The target is a DinB family protein from Actinomycetes.

Target sequence: MDEQCEHCGFDYGSVASATAARAIRFEAGELADRLAHSDPVAVTRRPGGEWSALEYGGHVRDVLLVQRERVLAARLHSGHTIIPMGRDERVEWREYEGIDAGQLEAEIRMTADWLARSLEAMDEDDWSRTVVYNYPQPATKTLRWLAAHTVHELVHHRQDVERLLDQSR

Starting minibinder sequence: NSSSPITEEERRAARALYEEAKENINETKGSRALKEIVKEFDMANIIRLLRELADEAEADNPEVAAFLRRLADKLESGSLFD

Co-folded model of the target and the binder:
Amino acid sequence: MDEQCEHCGFDYGSVASATAARAIRFEAGELADRLAHSDPVAVTRRPGGEWSALEYGGHVRDVLLVQRERVLAARLHSGHTIIPMGRDERVEWREYEGIDAGQLEAEIRMTADWLARSLEAMDEDDWSRTVVYNYPQPATKTLRWLAAHTVHELVHHRQDVERLLDQSR
Amino acid sequence: NSSSPITEEERRAARALYEEAKENINETKGSRALKEIVKEFDMANIIRLLRELADEAEADNPEVAAFLRRLADKLESGSLFD
């Protein structure tokens, strides 16, 4: 059964265990590069009530951190129910205000590398371990699915950042 | 994933998001409301309804249309949930 995002065309089946870490480093690196090499004022704009490019970048850094902890927790105890990260609340709480884009680039690359190394250390039994993911109802998902989902998040948010920054040129 | 019938309750929920956005576009408020809606209703139906409403809004309210499409895209990608 194929899972595919109708918006960006992302195919969950296209992310193999062997390639997930590489895809994470690549997509995170491209997003981080775009932030660091853009006008410092442009990356802070919130056009039409949408998040800014910096807010998307801060969200991506946090996704990478949270997903690594979920992977590690599942390696301890398969079937663990995840705790939601509070994506909307973090923006509402202004957690990403005043972030320097160059510092955020380094943080995105660092957190991507940490997650990638954790995935590279996993064996076949690890990839079959599960979490209970809360979307939109609780569902058991393998770590293989979680890694593919993380790549999908990165692809989508790279496109969000590029769209926002292309519009402001 | 195929077609299931869209209910009147689903139509009302999606239209409420549209009417709120016409008064004030707010990304986080919209995301929260949408997360509550899909707890009760079929996610695929809500995605279709948001896109239909975006098509209706395009000529007169292009910013609202863009907002509804962003919500639908984020719901479909799973990026609204954490």

All structures here were computed rather than measured, so every effect on binding is a prediction.

## Round 1

The G78L/F81T variant was predicted to bind much more weakly than the starting design. Both replacements lay in the binder's C-terminal tail. F81 had rested against target Y135 and P136, whereas threonine met Y133 and Y135. Leucine at 78, like glycine, only grazed the target. Giving up a large hydrophobic side chain may have been costly, as may restricting a flexible glycine.

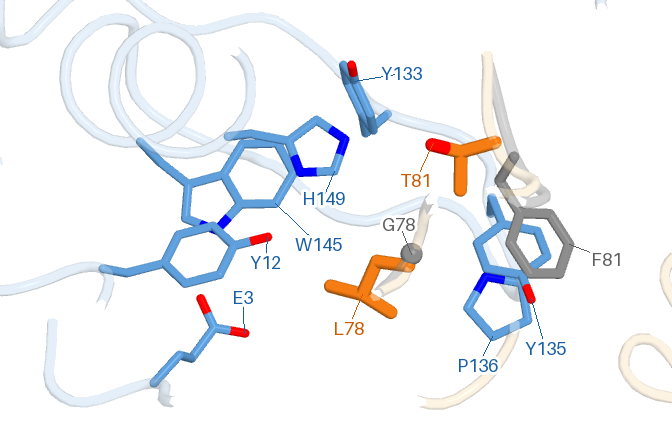
F81T and G78L near target Y133, Y135, P136 and H149, with old side chains gray, new ones orange and target residues blue. These views use one predicted model apiece and draw its polar contacts as dashes; the text follows the consensus of the predictions, so the two can differ.

## Round 2

With R32Y/S79Y, predicted binding was far weaker. R32, in the binder's second helix, had formed salt bridges with target E89 and E92, while the uncharged tyrosine merely leaned on E89. In the tail, Y79 gained contacts with target H152, E153 and H156. These apparently could not offset the lost charge pairing, or the ring itself fitted poorly.

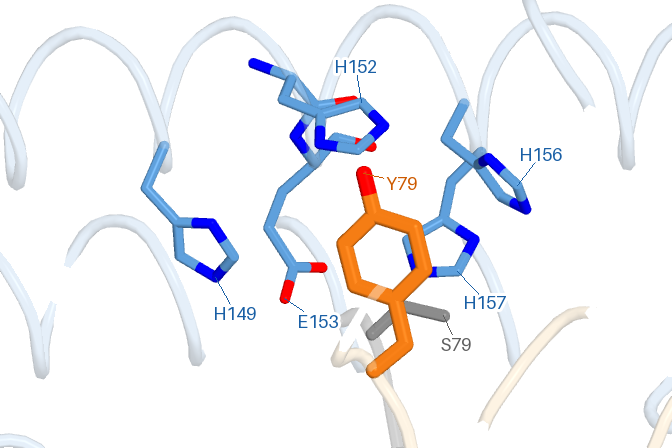
S79Y beside target H152, E153 and H156.

## Round 3

E27Q/R70Y was predicted to bind more weakly. In the second helix, glutamine removed a like charge near target E50 and added hydrogen bonds to W51 and Y56. In the fourth helix, tyrosine also bonded to target Y56 but gave up the salt bridge from binder R70 to E50. That charge pair may have been worth more than the new hydrogen bonds.

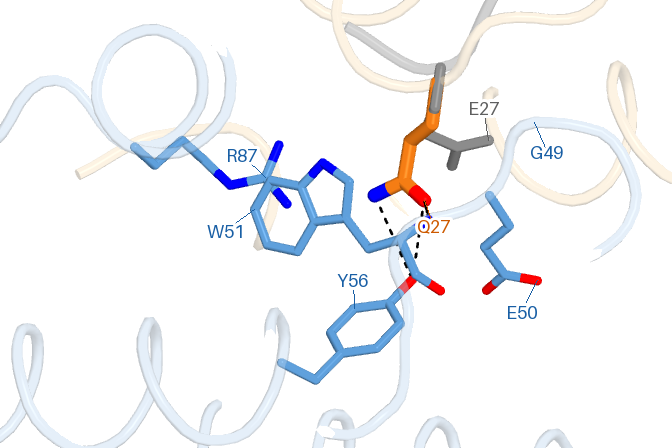
E27Q among target G49, E50, W51 and Y56.

## Round 4

Predicted binding was essentially unchanged by E76K/D82N. Binder E76, in the fourth helix, had touched target E6 despite their like charges and hydrogen-bonded to the H7 backbone; lysine only brushed E6. At the binder's C-terminus, asparagine stayed against target M85 but traded bonds to R70, G86 and R87 for bonds to H149 and E153. Gains and losses may have cancelled, and the starting design remained the current lead.

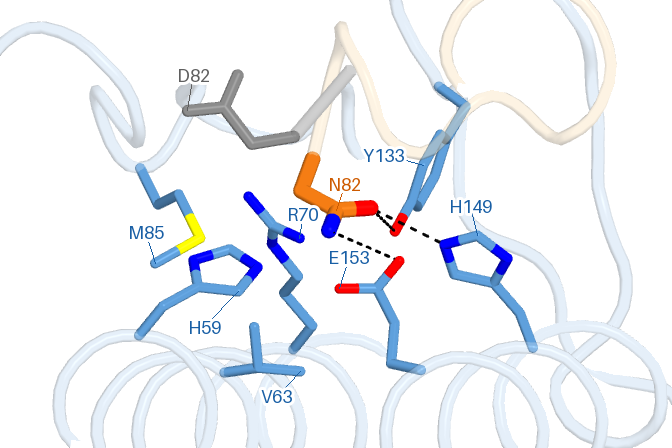
D82N near target R70, M85, H149 and E153.

## Round 5

The model predicted much weaker binding for K35H/E76L. Histidine, shorter than lysine and mostly neutral, lost the second helix's salt bridge to target D88. Leucine still touched target E6 but no longer bonded to H7, and binder R70 lost its bridge to E50. Since E76K had also dropped the H7 bond without an overall penalty, the missing salt bridges seemed the likelier cause.

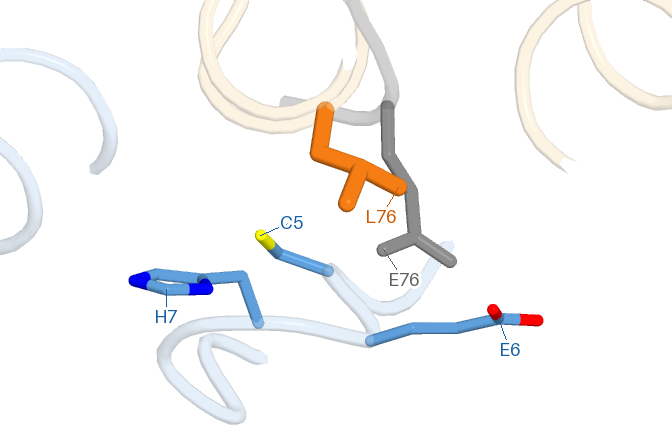
E76L beside target C5, E6 and H7.

## Round 6

E76A/D82S was predicted to bind about as tightly as the current lead and was not kept. Alanine at 76 made only glancing contact with target C5. Serine at 82 stayed against target M85, kept the backbone bond to target R70 and added a hydrogen bond to E153. Neither acidic side chain therefore appeared essential.

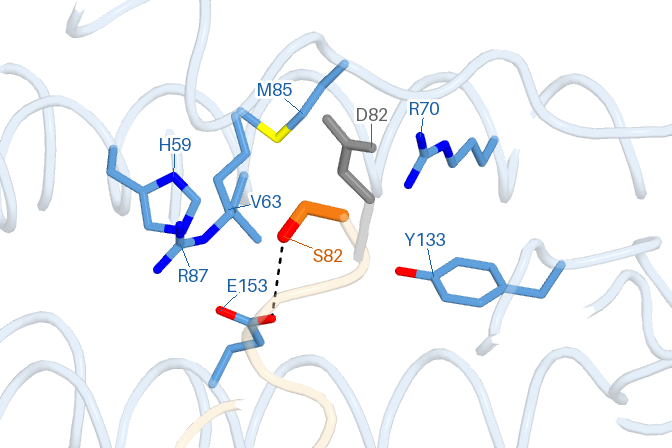
D82S near target R70, M85 and E153.

## Round 7

For T28A/R70K, predicted binding fell sharply. The variant could not be placed reliably on the target, so its contacts were unknown. In the current lead, T28 of the second helix sat against target W51 and V91, and binder R70 paired with E50. Trimming the threonine or replacing arginine's broad charged group could each have loosened that region.

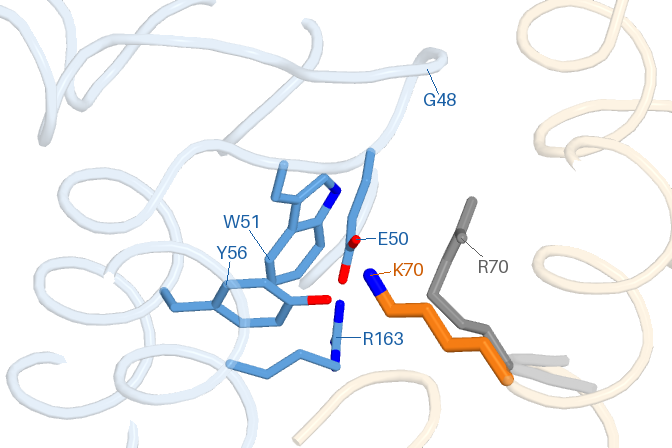
R70K, overlaid on the earlier design's pose, near target E50, W51 and Y56.

## Round 8

N24G/D82N was predicted to bind more tightly and became the current lead. N82 lay against target M85 and hydrogen-bonded to Y133, H149 and E153, plausibly suiting the acidic E153 better than aspartate would. Loop position 24 made no lasting contact before or after, but neighboring I25 now touched target G49, perhaps helped by glycine's flexibility. D82N had brought no net gain alongside E76K, so it could not take the credit alone.

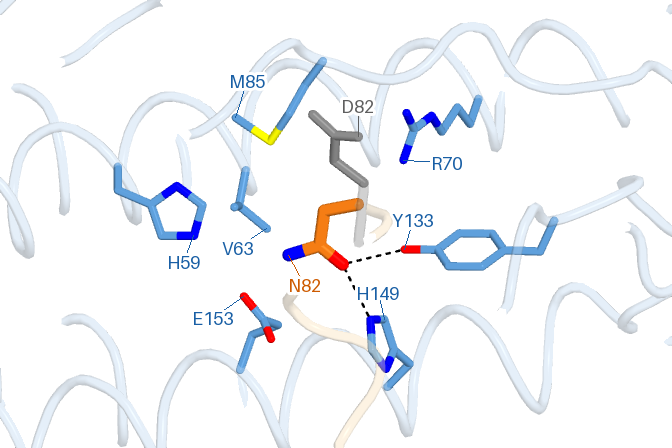
D82N among target M85, Y133, H149 and E153.

## Round 9

Introducing N26P/E76Q weakened predicted binding. Proline removed position 26's faint contact with target G49, and binder I25 and E27 lost their hold on G49 too. Q76 touched target E6 without the charge repulsion but lacked the backbone bond to Y135 that E76 made in the current lead. The rigid proline may have distorted the loop entering the second helix.

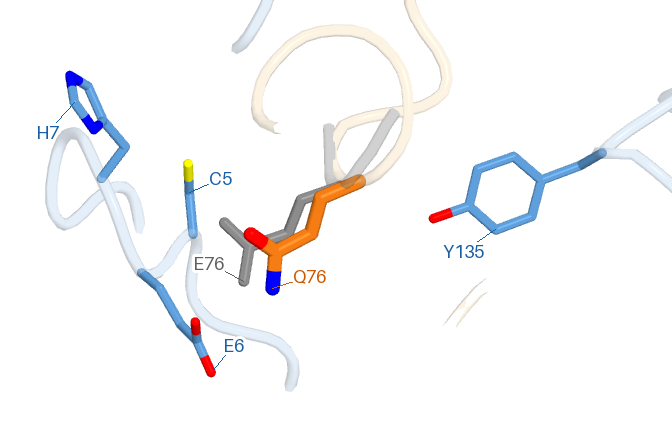
E76Q near target E6, H7 and Y135.

## Round 10

I25P/S31I was predicted to bind far more weakly. I25 had covered target G48 and G49, while proline scarcely reached G48. Binder E27 lost its backbone bond to G49, and both E27 and T28 left W51. In the second helix, residue 31 only skimmed target R87 and D88 as either serine or isoleucine, so a proline in this loop was again the main suspect.

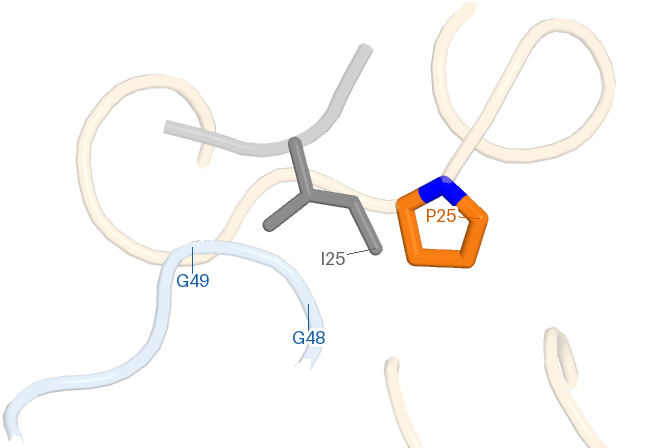
I25P beside target G48 and G49.

## Round 11

Weaker binding was predicted for S79N/F81Y. Asparagine exchanged serine's hydrogen bond to target E153 for simple contact and a backbone bond to R87. Y81 kept phenylalanine's contacts with target N134, Y135 and P136 and added a backbone bond to Y133. Binder N82 lost its bonds to Y133 and H149, however, so the tail may have settled less favorably.

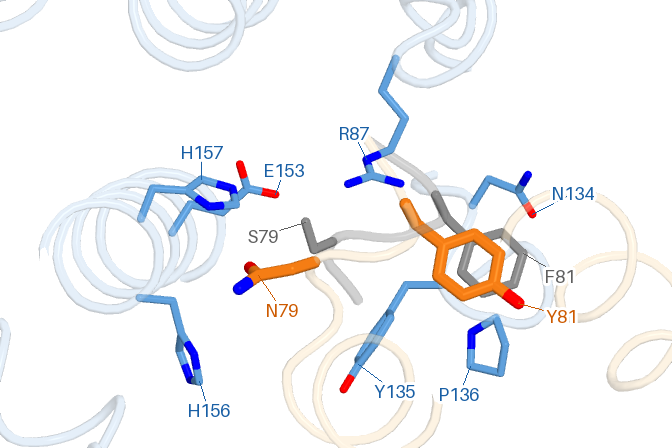
F81Y and S79N near target R87, Y135, P136 and E153.

## Round 12

K74R/F81L left predicted binding about the same, and the current lead stayed. In the fourth helix, R74 gained a salt bridge to target D160 and a hydrogen bond to Y56, but lay near positive R163 as well as R87, which K74 had already faced. Leucine at 81 retained contact only with target Y135. A sizeable nonaromatic hydrophobe seemed tolerable there, unless R74 masked its cost.

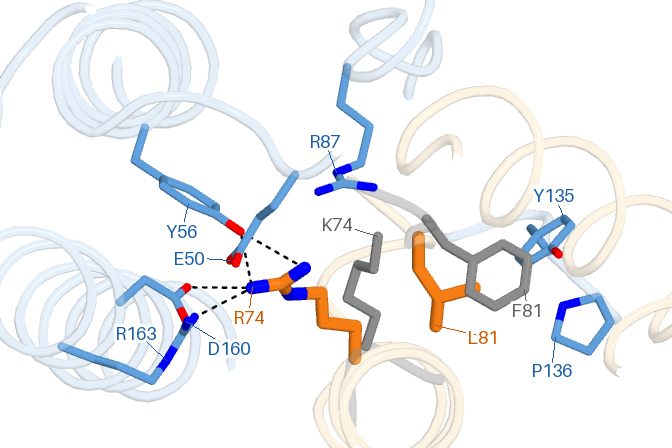
K74R and F81L near target Y56, R87, Y135, D160 and R163.

## Round 13

The K74D/S79V variant was predicted to bind more tightly, making it the current lead. Aspartate removed the positive charge near target R87 and hydrogen-bonded to H156, although it approached the acidic D160. Valine gave up serine's bond to target E153 and instead nestled against E153, H156 and H157. Binder S77 also regained contact with H152 and H156. Together, the replacements probably fitted this histidine-rich helix more closely.

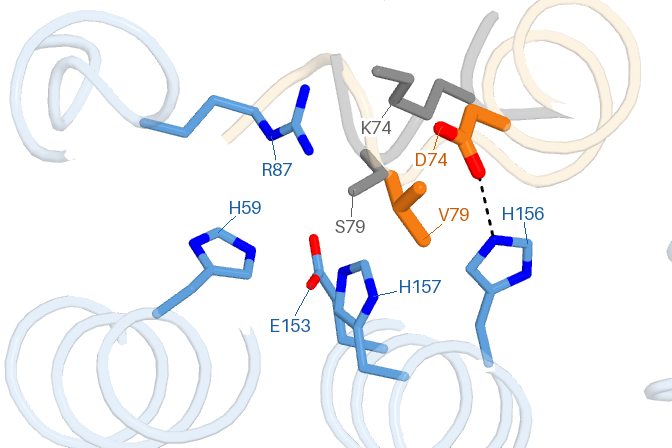
S79V and K74D beside target R87, E153, H156 and H157.

## Round 14

N26T/V79K was expected to bind much more weakly. Threonine at 26 grazed target G49 as asparagine had, though binder I25 lost contact with G48 and G49. K79 hydrogen-bonded to target H152 and touched E153 and H156, but left H157 and formed no salt bridge. A long, charged side chain may have suited this spot less well than compact valine.

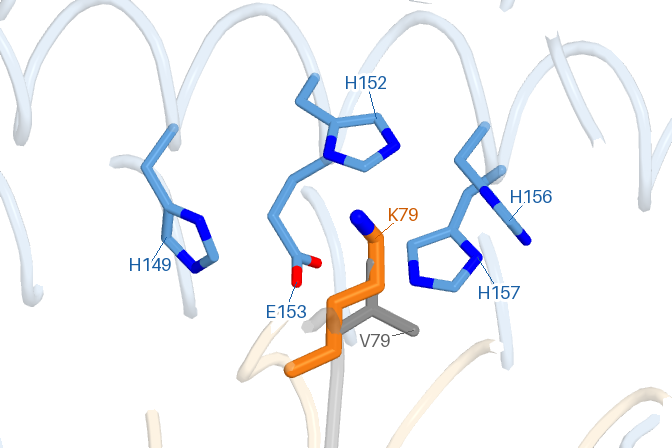
V79K among target H152, E153, H156 and H157.

## Round 15

With E27D/I46M, predicted binding tightened, and the variant became the current lead. The shorter D27 kept the backbone bond to target G49 and rested against G49 and E50 instead of E50 and W51, despite sharing E50's charge. Position 46, in the third helix, had no persistent target contact with either side chain. These small changes did not clearly explain the gain.

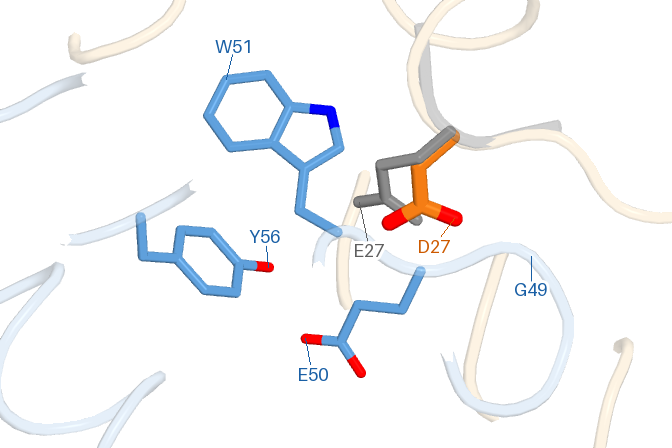
E27D near target G49, E50 and W51.

## Round 16

A large drop in predicted binding followed D27W/L80M. Tryptophan lay against target E50 and W51 but lost the backbone bond to G49, and binder T28 lost a hydrogen bond to W51. In the tail, methionine made only the slight contact with target R87 that leucine had. The bulky ring probably pushed the start of the second helix off the target's loop.

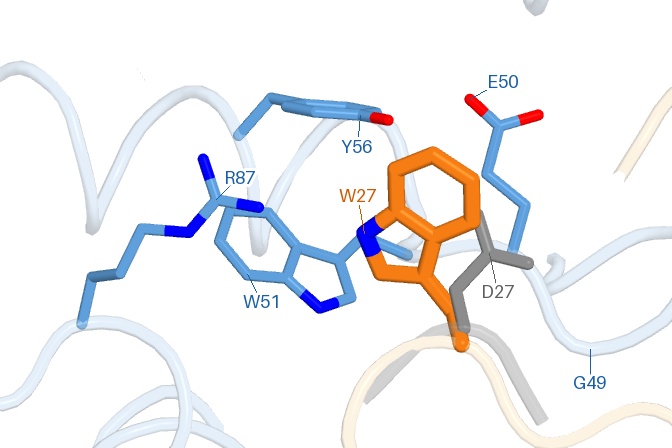
D27W beside target G49, E50 and W51.

## Round 17

D73E/E76W was predicted to bind much more weakly. Both fourth-helix residues had hydrogen-bonded to target H7, and both bonds disappeared, although E73 still touched H7 and W76 lay against C5 and E6. Binder S77 also lost contact with target H152 and H156. The larger side chains may have displaced the end of the helix.

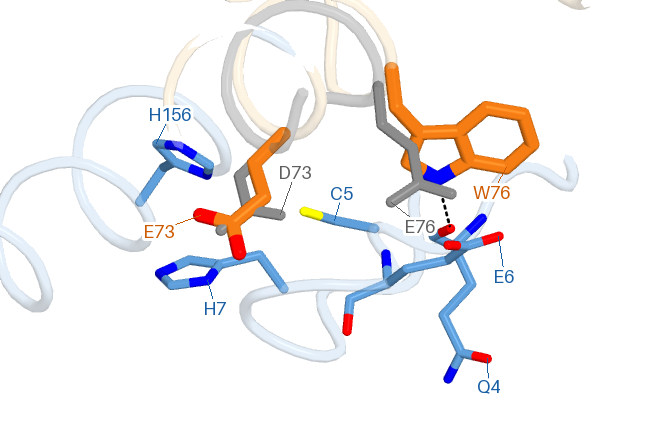
E76W and D73E near target C5, E6, H7 and H156.

## Round 18

Predicted binding was far weaker with R70K/E76D. Binder K70 still touched target E50, but its salt bridge switched to D160, close to the positive R163. D76 remained near the acidic target E6 and no longer bonded to H7. Every variant replacing binder R70 had fared worse, suggesting that its pairing with E50 mattered, though it was never replaced alone.

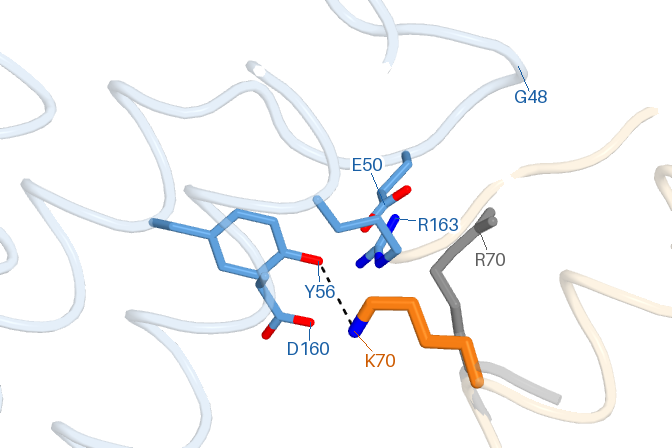
R70K among target E50, Y56, D160 and R163.

## What the predictions favor

The best design came from round 15. It carried N24G/E27D/I46M/K74D/S79V/D82N and was predicted to bind much more tightly than the starting design, with a confidently modeled interface.

Final sequence: NSSSPITEEERRAARALYEEAKEGINDTKGSRALKEIVKEFDMANMIRLLRELADEAEADNPEVAAFLRRLADDLESGVLFN

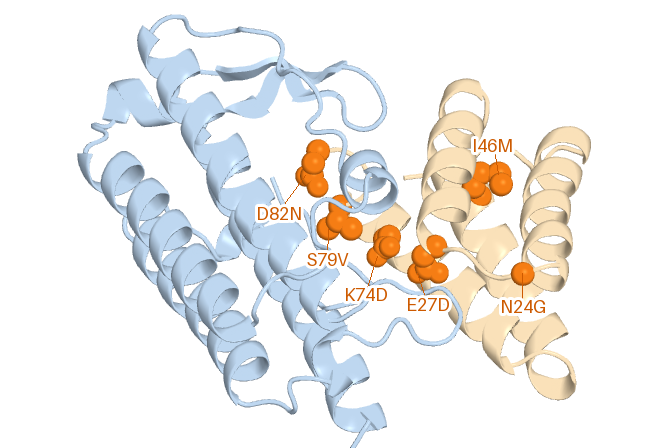
The final complex, with the target pale blue, the binder pale orange and side chains that differ from the start as orange spheres.

Because replacements came in pairs, these preferences are inferences. Against the target loop from G48 to W51, the predictions favor binder I25, a short D27 whose backbone bonds to G49, and T28 hydrogen-bonding to W51. The target's acidic residues call for long, positive side chains: binder R32 for E92, K35 for D88 and R70 for E50.

Further along the binder, aspartates at 73 and 74 suit hydrogen bonds to target H7 and H156, with S77 and a compact hydrophobe, V79, against the helix bearing H152 to H157. Position 81 favors a sizeable hydrophobe against target Y135, with phenylalanine also covering P136. Position 82 suits a small polar residue, such as asparagine, that reaches target M85 and E153.

The predictions argue against prolines at binder positions 25 and 26, tryptophan at 27 or 76, long or bulky residues at 79, and giving up the salt bridges from 32, 35 and 70. Extra hydrogen bonds or relief of a like-charge pairing did not by themselves ensure tighter predicted binding.